# Reviewing mutations in a minibinder against a bacterial oxidoreductase

The starting design was a 63-residue minibinder with three helices, lying against a bacterial oxidoreductase mainly along its third helix. No experiment was performed; all structures and effects on binding here are model predictions.

Target sequence: MDLPDIYEFHGDWTTYVEELYEIYLETIVNDKTLKFENLPIRTRFKPMTDGKGYGFWHIISDGEEEDERDIDFRRCERLPWVHYCIKNAKQPPAPISWWKNKRGSKTHIVILNEDNGFVIILEERKDYYLLKTAYVARSRRLKDLKKERDKYWGL

Starting binder: NLYEILVEAAFYYLKKFKESGNEEYAKIIMELVELIQKAGSSKEARYTAKYFLYKIERIKEEQ

A model of the two together, with the target as the first chain:
Amino acid sequence: MDLPDIYEFHGDWTTYVEELYEIYLETIVNDKTLKFENLPIRTRFKPMTDGKGYGFWHIISDGEEEDERDIDFRRCERLPWVHYCIKNAKQPPAPISWWKNKRGSKTHIVILNEDNGFVIILEERKDYYLLKTAYVARSRRLKDLKKERDKYWGL
Amino acid sequence: NLYEILVEAAFYYLKKFKESGNEEYAKIIMELVELIQKAGSSKEARYTAKYFLYKIERIKEEQ
Repeated sequence: MDLPDIYEFHGDWTTYVEELYEIYLETIVNDKTLKFENLPIRTRFKPMTDGKGYGFWHIISDGEEEDERDIDFRRCERLPWVHYCIKNAKQPPAPISWWKNKRGSKTHIVILNEDNGFVIILEERKDYYLLKTAYVARSRRLKDLKKERDKYWGL
Repeated sequence: NLYEILVEAAFYYLKKFKESGNEEYAKIIMELVELIQKAGSSKEARYTAKYFLYKIERIKEEQ
């Protein structure tokens, strides 16, 4: 299965955001077959805004707060990539690979598609992974991420 | 209606910009974005304008 096409905006924001939410529900929230390292993926539901869960708004927006004015179309368009990249993340060498990164008391899983710089961040929990965010890393950030990955795996 | 015509025009010039790389099309799109925001002062108009600015940037990256 190949990387899905991006889901481009067509000129009607109200319709587009509903379509994005359907993709989010179908490919992430309600897909019980989606796993990372044999554990399910969960998303944050509350607080809800405009009938959509916190995790949705956070994944299509830039920044820490969900603010519709901070919508990031680069992230919106690539929402279909999240399922694909989680499903195909492997130990390097691989086009899509993962590693762990500690942030204070929490452990994050970083998934990187090095061909296009797409990054997914999961938070490790006892018996599941929580989807935190996804974004496109630019050249300097991408270099730093590759160094992090290589250090983790001893490459 | 005027809003819809402006959005259609912006998509048309976006296609022209992608096909040619000609910065004059990007200037036309930026003018249309200003008109789109005036014609519809709602959230819809604001996000639509933001999209076209994003697409101009993305096309420049691909050139």

At one end of the interface, binder E44 met the target loop at D12, W13 and T14. In the middle, binder Y47, T48, K50, Y51 and Y54 covered a largely hydrophobic patch formed by target F9, W13, I71 and F73. Farther along, binder K55, R58 and E61 formed salt bridges with a charged region comprising target E8, R74, E77 and R138. From helix 1, binder F11 rested against target H10 and G11.

Each round mutated the incumbent, meaning the best design up to that point, and was judged against it.

## Round 1: F11→H + K55→I

With F11→H + K55→I in the binder, affinity for the target was predicted to fall. In helix 1, histidine kept the phenylalanine's contact with target H10, reached F9 and hydrogen-bonded to the backbone of G11. In helix 3, isoleucine touched target F9 but gave up the lysine's salt bridge to E8, which binder K18 picked up. Binder T48 also lost target F9, and binder E61 lost target R138. The new contacts apparently did not repay these losses, though neither mutation could be blamed alone. The starting design stayed.

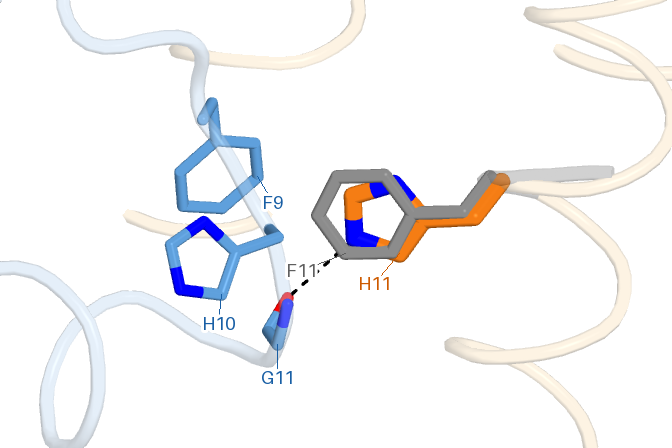
F11→H beside target F9, H10 and G11, with the old binder laid onto the new pose, the old side chain gray, the new one orange and target residues blue. In every panel, a dashed line is a polar contact in that particular model; only those that persist from model to model count as bonds in the text.

## Round 2: Y54→L

The Y54→L variant was assessed next, and its predicted binding was far weaker than the incumbent's. The tyrosine in helix 3 had lain against target F73, R74 and E77 and hydrogen-bonded to E77. Leucine retained only R74. Binder K55 switched from target E8 to E77, and binder K50 slipped off target F73. This single change suggested that the site needed tyrosine's reach, with a broad ring for the target's side chains to rest on and a polar tip for its glutamate.

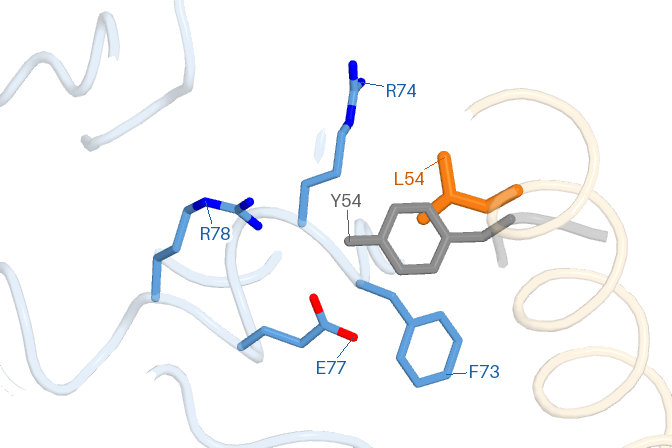
Y54→L with target F73, R74, E77 and R78.

## Round 3: E44→K + Y51→F

Benchmarked against the incumbent, E44→K + Y51→F ranked far lower for predicted binding. Binder E44 had sat close to the like charge of target D12, and lysine turned that pairing into a salt bridge. However, it lost the glutamate's contact with target W13 and its hydrogen bonds to T14 and the loop backbone. Binder F51 touched target F9 and F73 just as the tyrosine had, and binder T48 gained a hydrogen bond to the backbone of target G11. Lysine cannot accept hydrogen bonds as glutamate does, which may have mattered, but the missing hydroxyl at 51 could also have contributed.

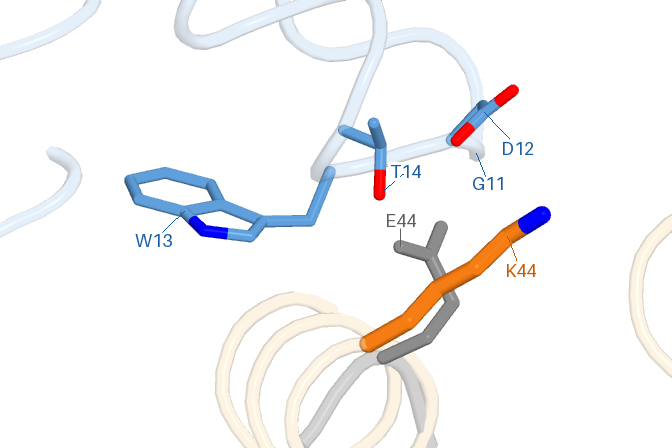
E44→K with target G11, D12, W13 and T14.

## Round 4: R46→H + K50→Y

Our model estimated that R46→H + K50→Y diminished binding. Position 46 in helix 3 had no lasting contact with the target as either residue. At 50, tyrosine preserved both the hydrogen bond to the backbone of target I71 and the contact with F73. Binder K43 and R58 even gained contacts, with target W13 and R74 respectively. The contacts did not explain the decline, and the pair was dropped.

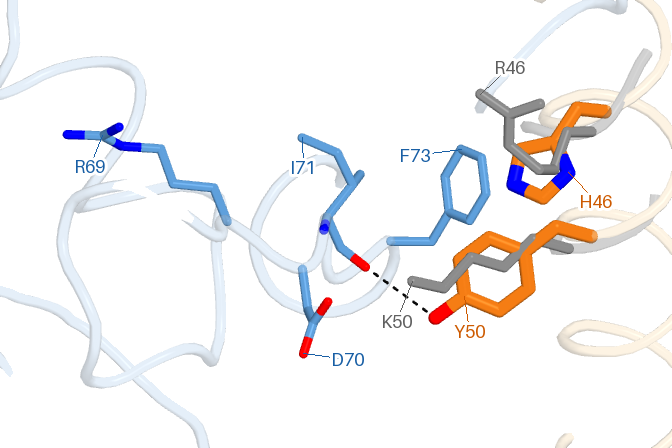
K50→Y and R46→H with target R69, D70, I71 and F73.

## Round 5: T48→I + E61→K

T48→I + E61→K gave what was likely a far poorer binder than the incumbent. Isoleucine at 48 touched target F9, as threonine had. Near the end of helix 3, lysine replaced the glutamate's salt bridges to target R74 and R138 with a positive charge close to R138. At the opposite end of the interface, binder E44 lost its hydrogen bonds to target T14. Charge repulsion and extra bulk at 48 were both plausible causes, and this round could not separate them.

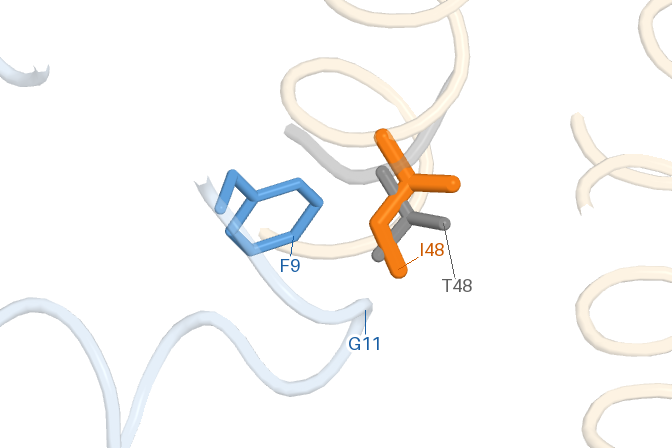
T48→I with target F9 and G11.

## Round 6: K55→E

When the binder carried K55→E, its computed affinity fell sharply. The salt bridge to target E8 disappeared, and the new glutamate sat near the negative charge of target E77. The disturbance spread: binder Y54 lost its hydrogen bond to E77 and its contact with target R74, while binder T48 lost target F9. With acidic target residues within reach on either side, position 55 appeared to call for a positive charge.

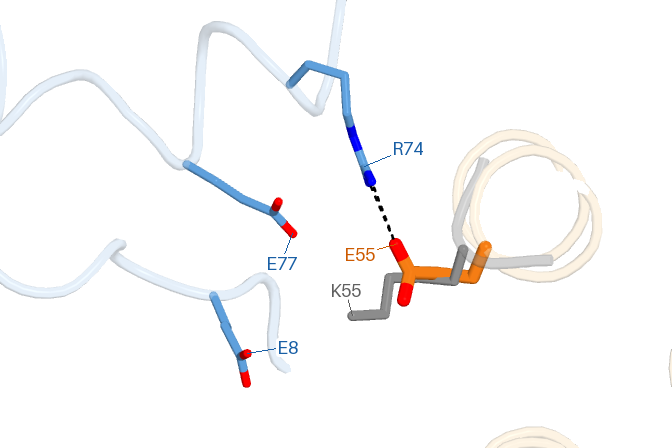
K55→E with target E8, R74 and E77.

## Round 7: Y54→F + K55→P

For the Y54→F + K55→P variant, modelled binding was much weaker than the incumbent's. Phenylalanine, like leucine before it, held only target R74 and lost F73 and E77. Proline surrendered the salt bridge to target E8 and made no stable contact of its own. Binder R58 now sat near the like charge of target R138 instead of R78. Because proline tends to distort a helix, this result could not establish how much the tyrosine hydroxyl was worth by itself.

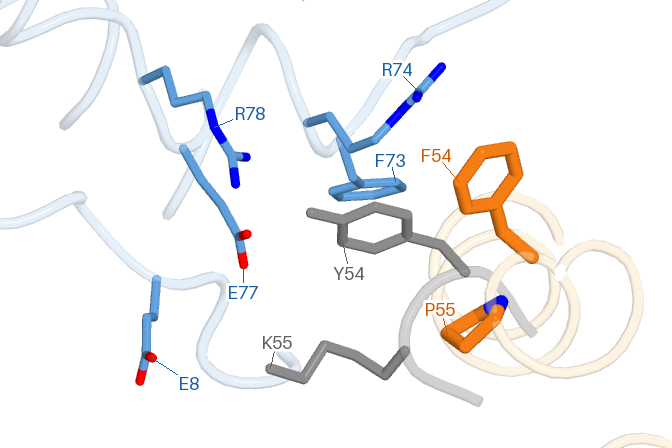
Y54→F and K55→P with target E8, F73, R74, E77 and R78.

## Round 8: E44→N + Y51→F

Set against the incumbent, E44→N + Y51→F ranked lower for predicted binding. Asparagine removed the charge clash with target D12 and hydrogen-bonded to it instead, while retaining the contact with W13 and the backbone bonds to W13 and T14. Binder F51 again touched target F9 and F73, but binder K55 lost its bridge to target E8.

The decline was milder than in round 3, whose variant differed only at 44. Asparagine thus seemed to suit the loop better than lysine, perhaps because it could accept backbone hydrogen bonds. Y51→F was never tried alone, so its share remained unknown.

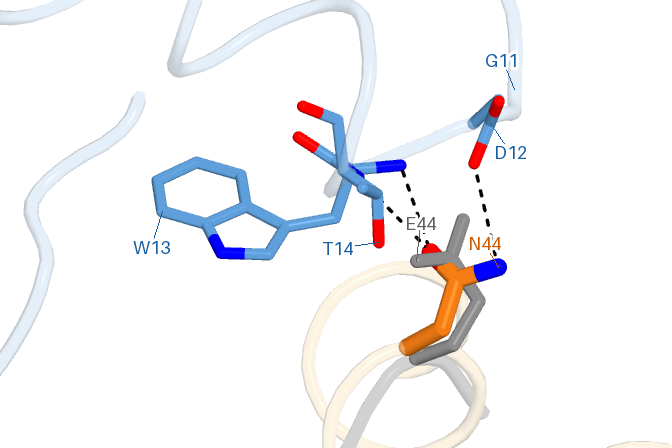
E44→N with target G11, D12, W13 and T14.

## Round 9: R58→D

The model estimated that R58→D boosted binding. The arginine in helix 3 had bridged to target E77 but also lay close to the positive target R78. Aspartate formed a salt bridge with target R74 instead, and binder K55 took up E77 while keeping E8. Binder F11 gained target F9, although binder K50 lost target F73. The likely benefit was a better arrangement of charges, with an acid facing the target's arginines and the lysine serving its glutamates. This variant became the incumbent, and D58 was carried forward.

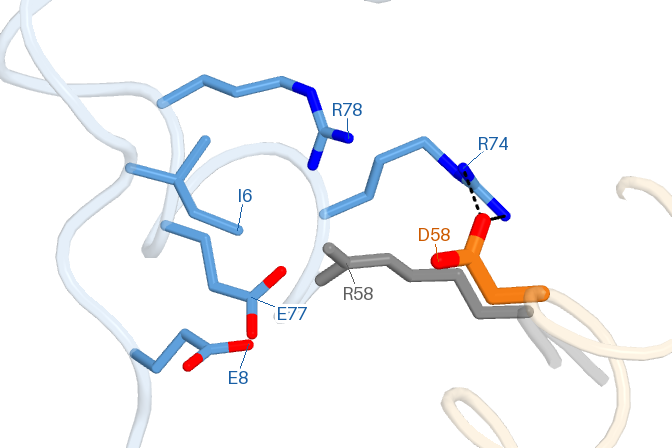
R58→D with target I6, E8, R74, E77 and R78.

## Round 10: V7→Q + T48→W

V7→Q + T48→W produced a binder expected to be far poorer than the new incumbent. Valine in helix 1 had only grazed target G11, and glutamine made no persistent contact. Tryptophan at 48 spread from target F9 across H10 and G11 and hydrogen-bonded to the G11 backbone, while binder K50 regained target F73. Yet binder F11 lost its entire hold on that same stretch of loop. The large ring probably displaced F11, although a contribution from V7→Q could not be excluded.

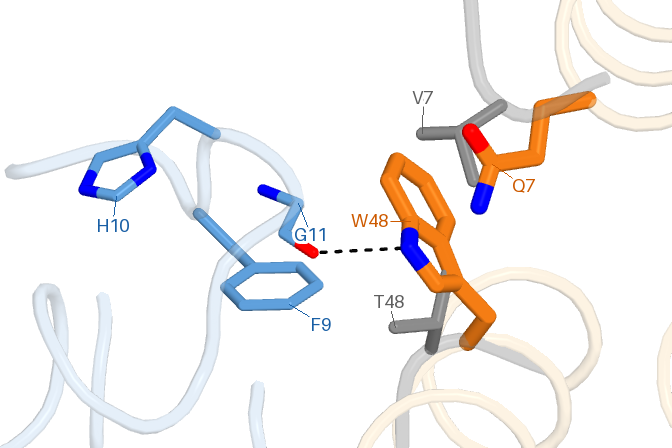
T48→W and V7→Q with target F9, H10 and G11.

## Round 11: T48→M

With T48→M alone, affinity was predicted to fall. Methionine kept target F9 and added G11, but binder F11 lost target F9 and H10, and binder E44 lost its close contact with target D12. Isoleucine, tryptophan and methionine are all larger than threonine, and each appeared in a variant where a neighboring binder residue lost contacts with the target loop. This isolated mutation supported the inference that position 48 had little room to spare.

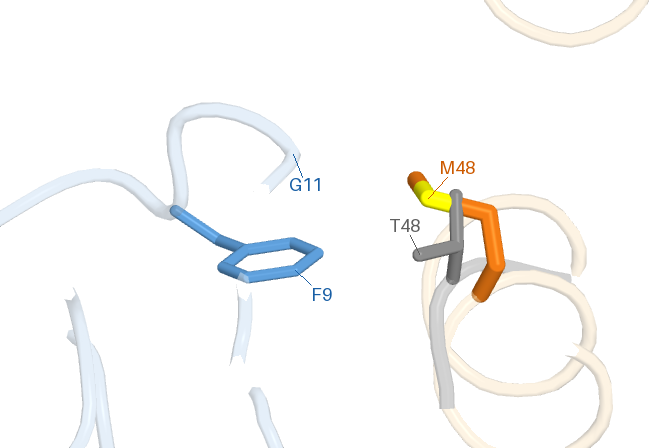
T48→M with target F9 and G11.

## Round 12: N22→D

The N22→D variant had predicted binding on par with the incumbent's. Position 22 lay in a binder loop, and neither residue made sustained contact with the target. The added negative charge had no evident partner, and it was not kept.

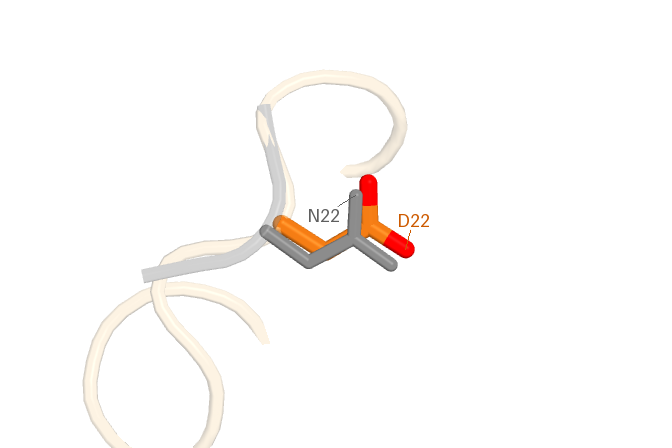
N22→D, with no target residue close enough to be drawn.

## Round 13: Q37→L + Y47→L

Compared with the incumbent, Q37→L + Y47→L ranked higher for predicted binding. Position 37 in helix 2 stayed clear of the target before and after. At 47, the incumbent's tyrosine touched target W13, I71 and F73, and leucine kept them all, while binder E44 eased away from its close contact with target D12.

A compact nonpolar side chain may have fitted this hydrophobic patch more comfortably, or L37 may have steadied the binder's own helices. The contacts did not settle which mattered. Both mutations joined D58 in the new incumbent.

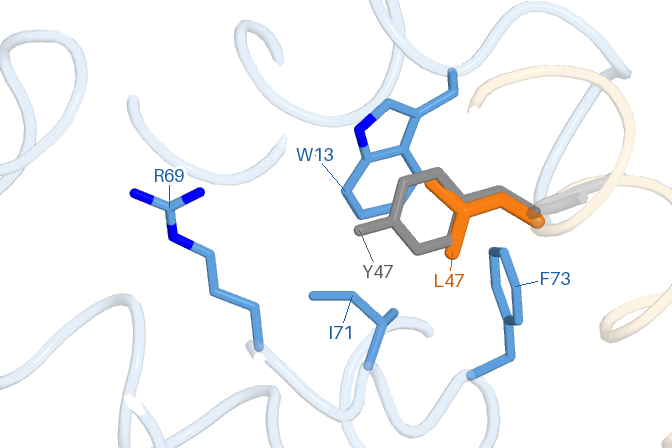
Y47→L with target W13, R69, I71 and F73.

## Round 14: A10→G

Our model estimated that A10→G left binding essentially unchanged. Although it neighbored binder F11 in helix 1, position 10 did not engage the target as either residue. Glycine generally makes a helix less stable, but no cost to binding showed here. The incumbent kept its alanine.

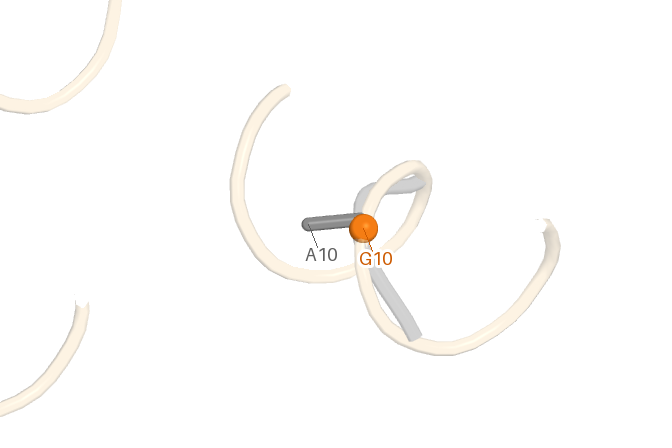
A10→G, with no target residue close enough to be drawn.

## Round 15: E24→K + M30→L

E24→K + M30→L yielded a binder likely on par with the incumbent. Both positions were in helix 2, and neither had regular contact with the target before or after. A charge reversal and a conservative hydrophobic swap were tolerated together away from the interface, but were not carried forward.

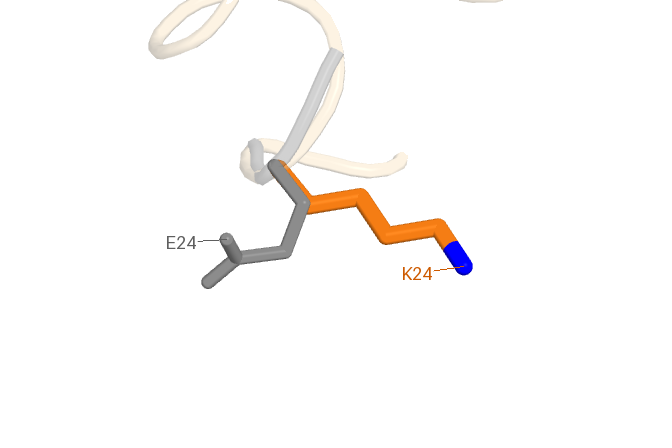
E24→K, with no target residue close enough to be drawn.

## Round 16: E61→D

When the binder carried E61→D, its predicted affinity held steady. In the incumbent, E61 bridged to target R138, and the shorter aspartate preserved that bridge. The exact length of the acid seemed unimportant at this edge of the interface, and glutamate stayed.

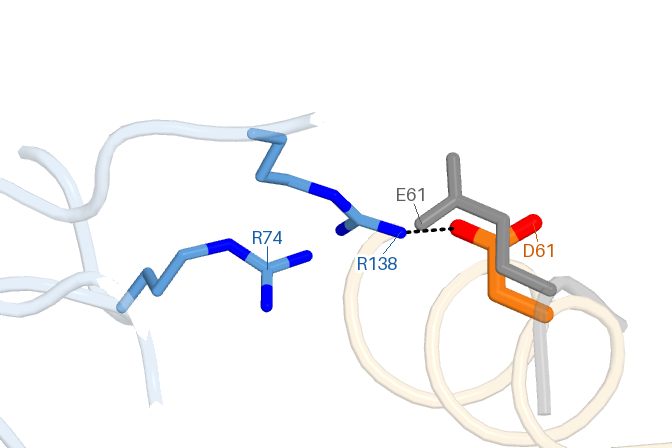
E61→D with target R74 and R138.

## Round 17: E61→W

For the E61→W variant, computed binding was about equal to the incumbent's. Tryptophan exchanged the salt bridge for close contact with target R138, and binder E44 regained its contact with target D12. An aromatic face can pair favorably with arginine, which may have offset the lost charge. The salt bridge was evidently replaceable, but the incumbent was retained.

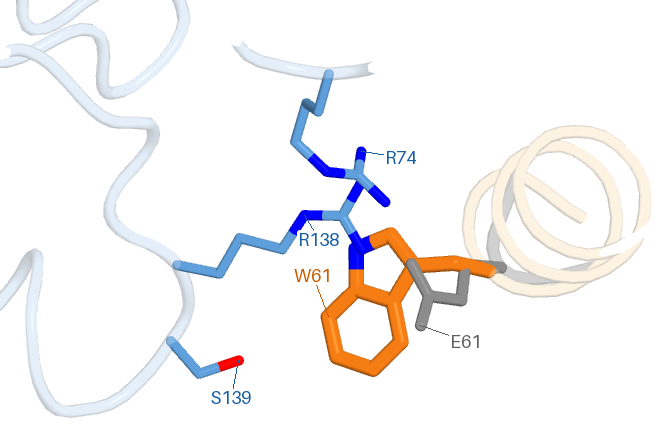
E61→W with target R74, R138 and S139.

## The resulting design

The best design overall came from round 13 and carried Q37→L + Y47→L + R58→D. It was predicted to bind better than the start, and its modelled interface was confident.

Final binder: NLYEILVEAAFYYLKKFKESGNEEYAKIIMELVELILKAGSSKEARLTAKYFLYKIEDIKEEQ

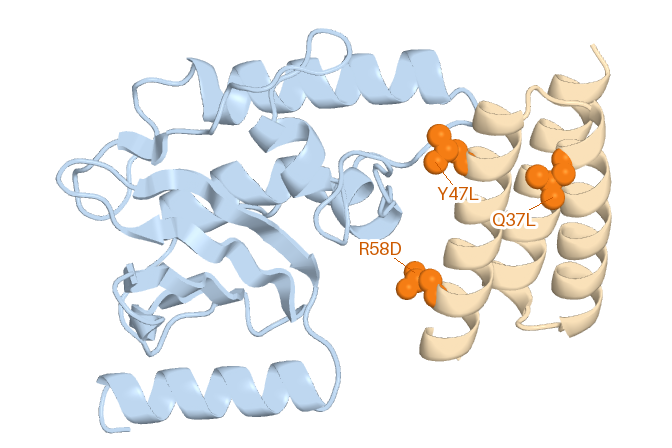
The whole final complex, with the target pale blue, the binder pale orange and the side chains that differ from the start as orange spheres.

## What this target wants from a binder

The predictions favored a helix with nonpolar and aromatic side chains over target F9, W13, I71 and F73. Binder L47 and Y51 filled that role, with the caveat that neither position was tested alone. A small threonine at 48 appeared to leave room for binder F11 against target F9, H10 and G11. Binder K50 bonded to the backbone of target I71, and E44 beside target W13 was never bettered, despite its proximity to D12.

At the charged end, the clearest predicted preferences were tyrosine at binder 54, spanning target F73, R74 and E77; lysine at 55, bridging target E8 and E77; and aspartate at 58, facing target R74. Position 61 accepted either acid or tryptophan beside target R138.

The predictions argued against bulk at 48, leucine at 54 and an acid at 55. With less certainty, since they came in pairs of mutations, they also disfavored proline at 55 and lysine at 44 or 61. Here a new contact was worth judging by what it cost the neighboring residues.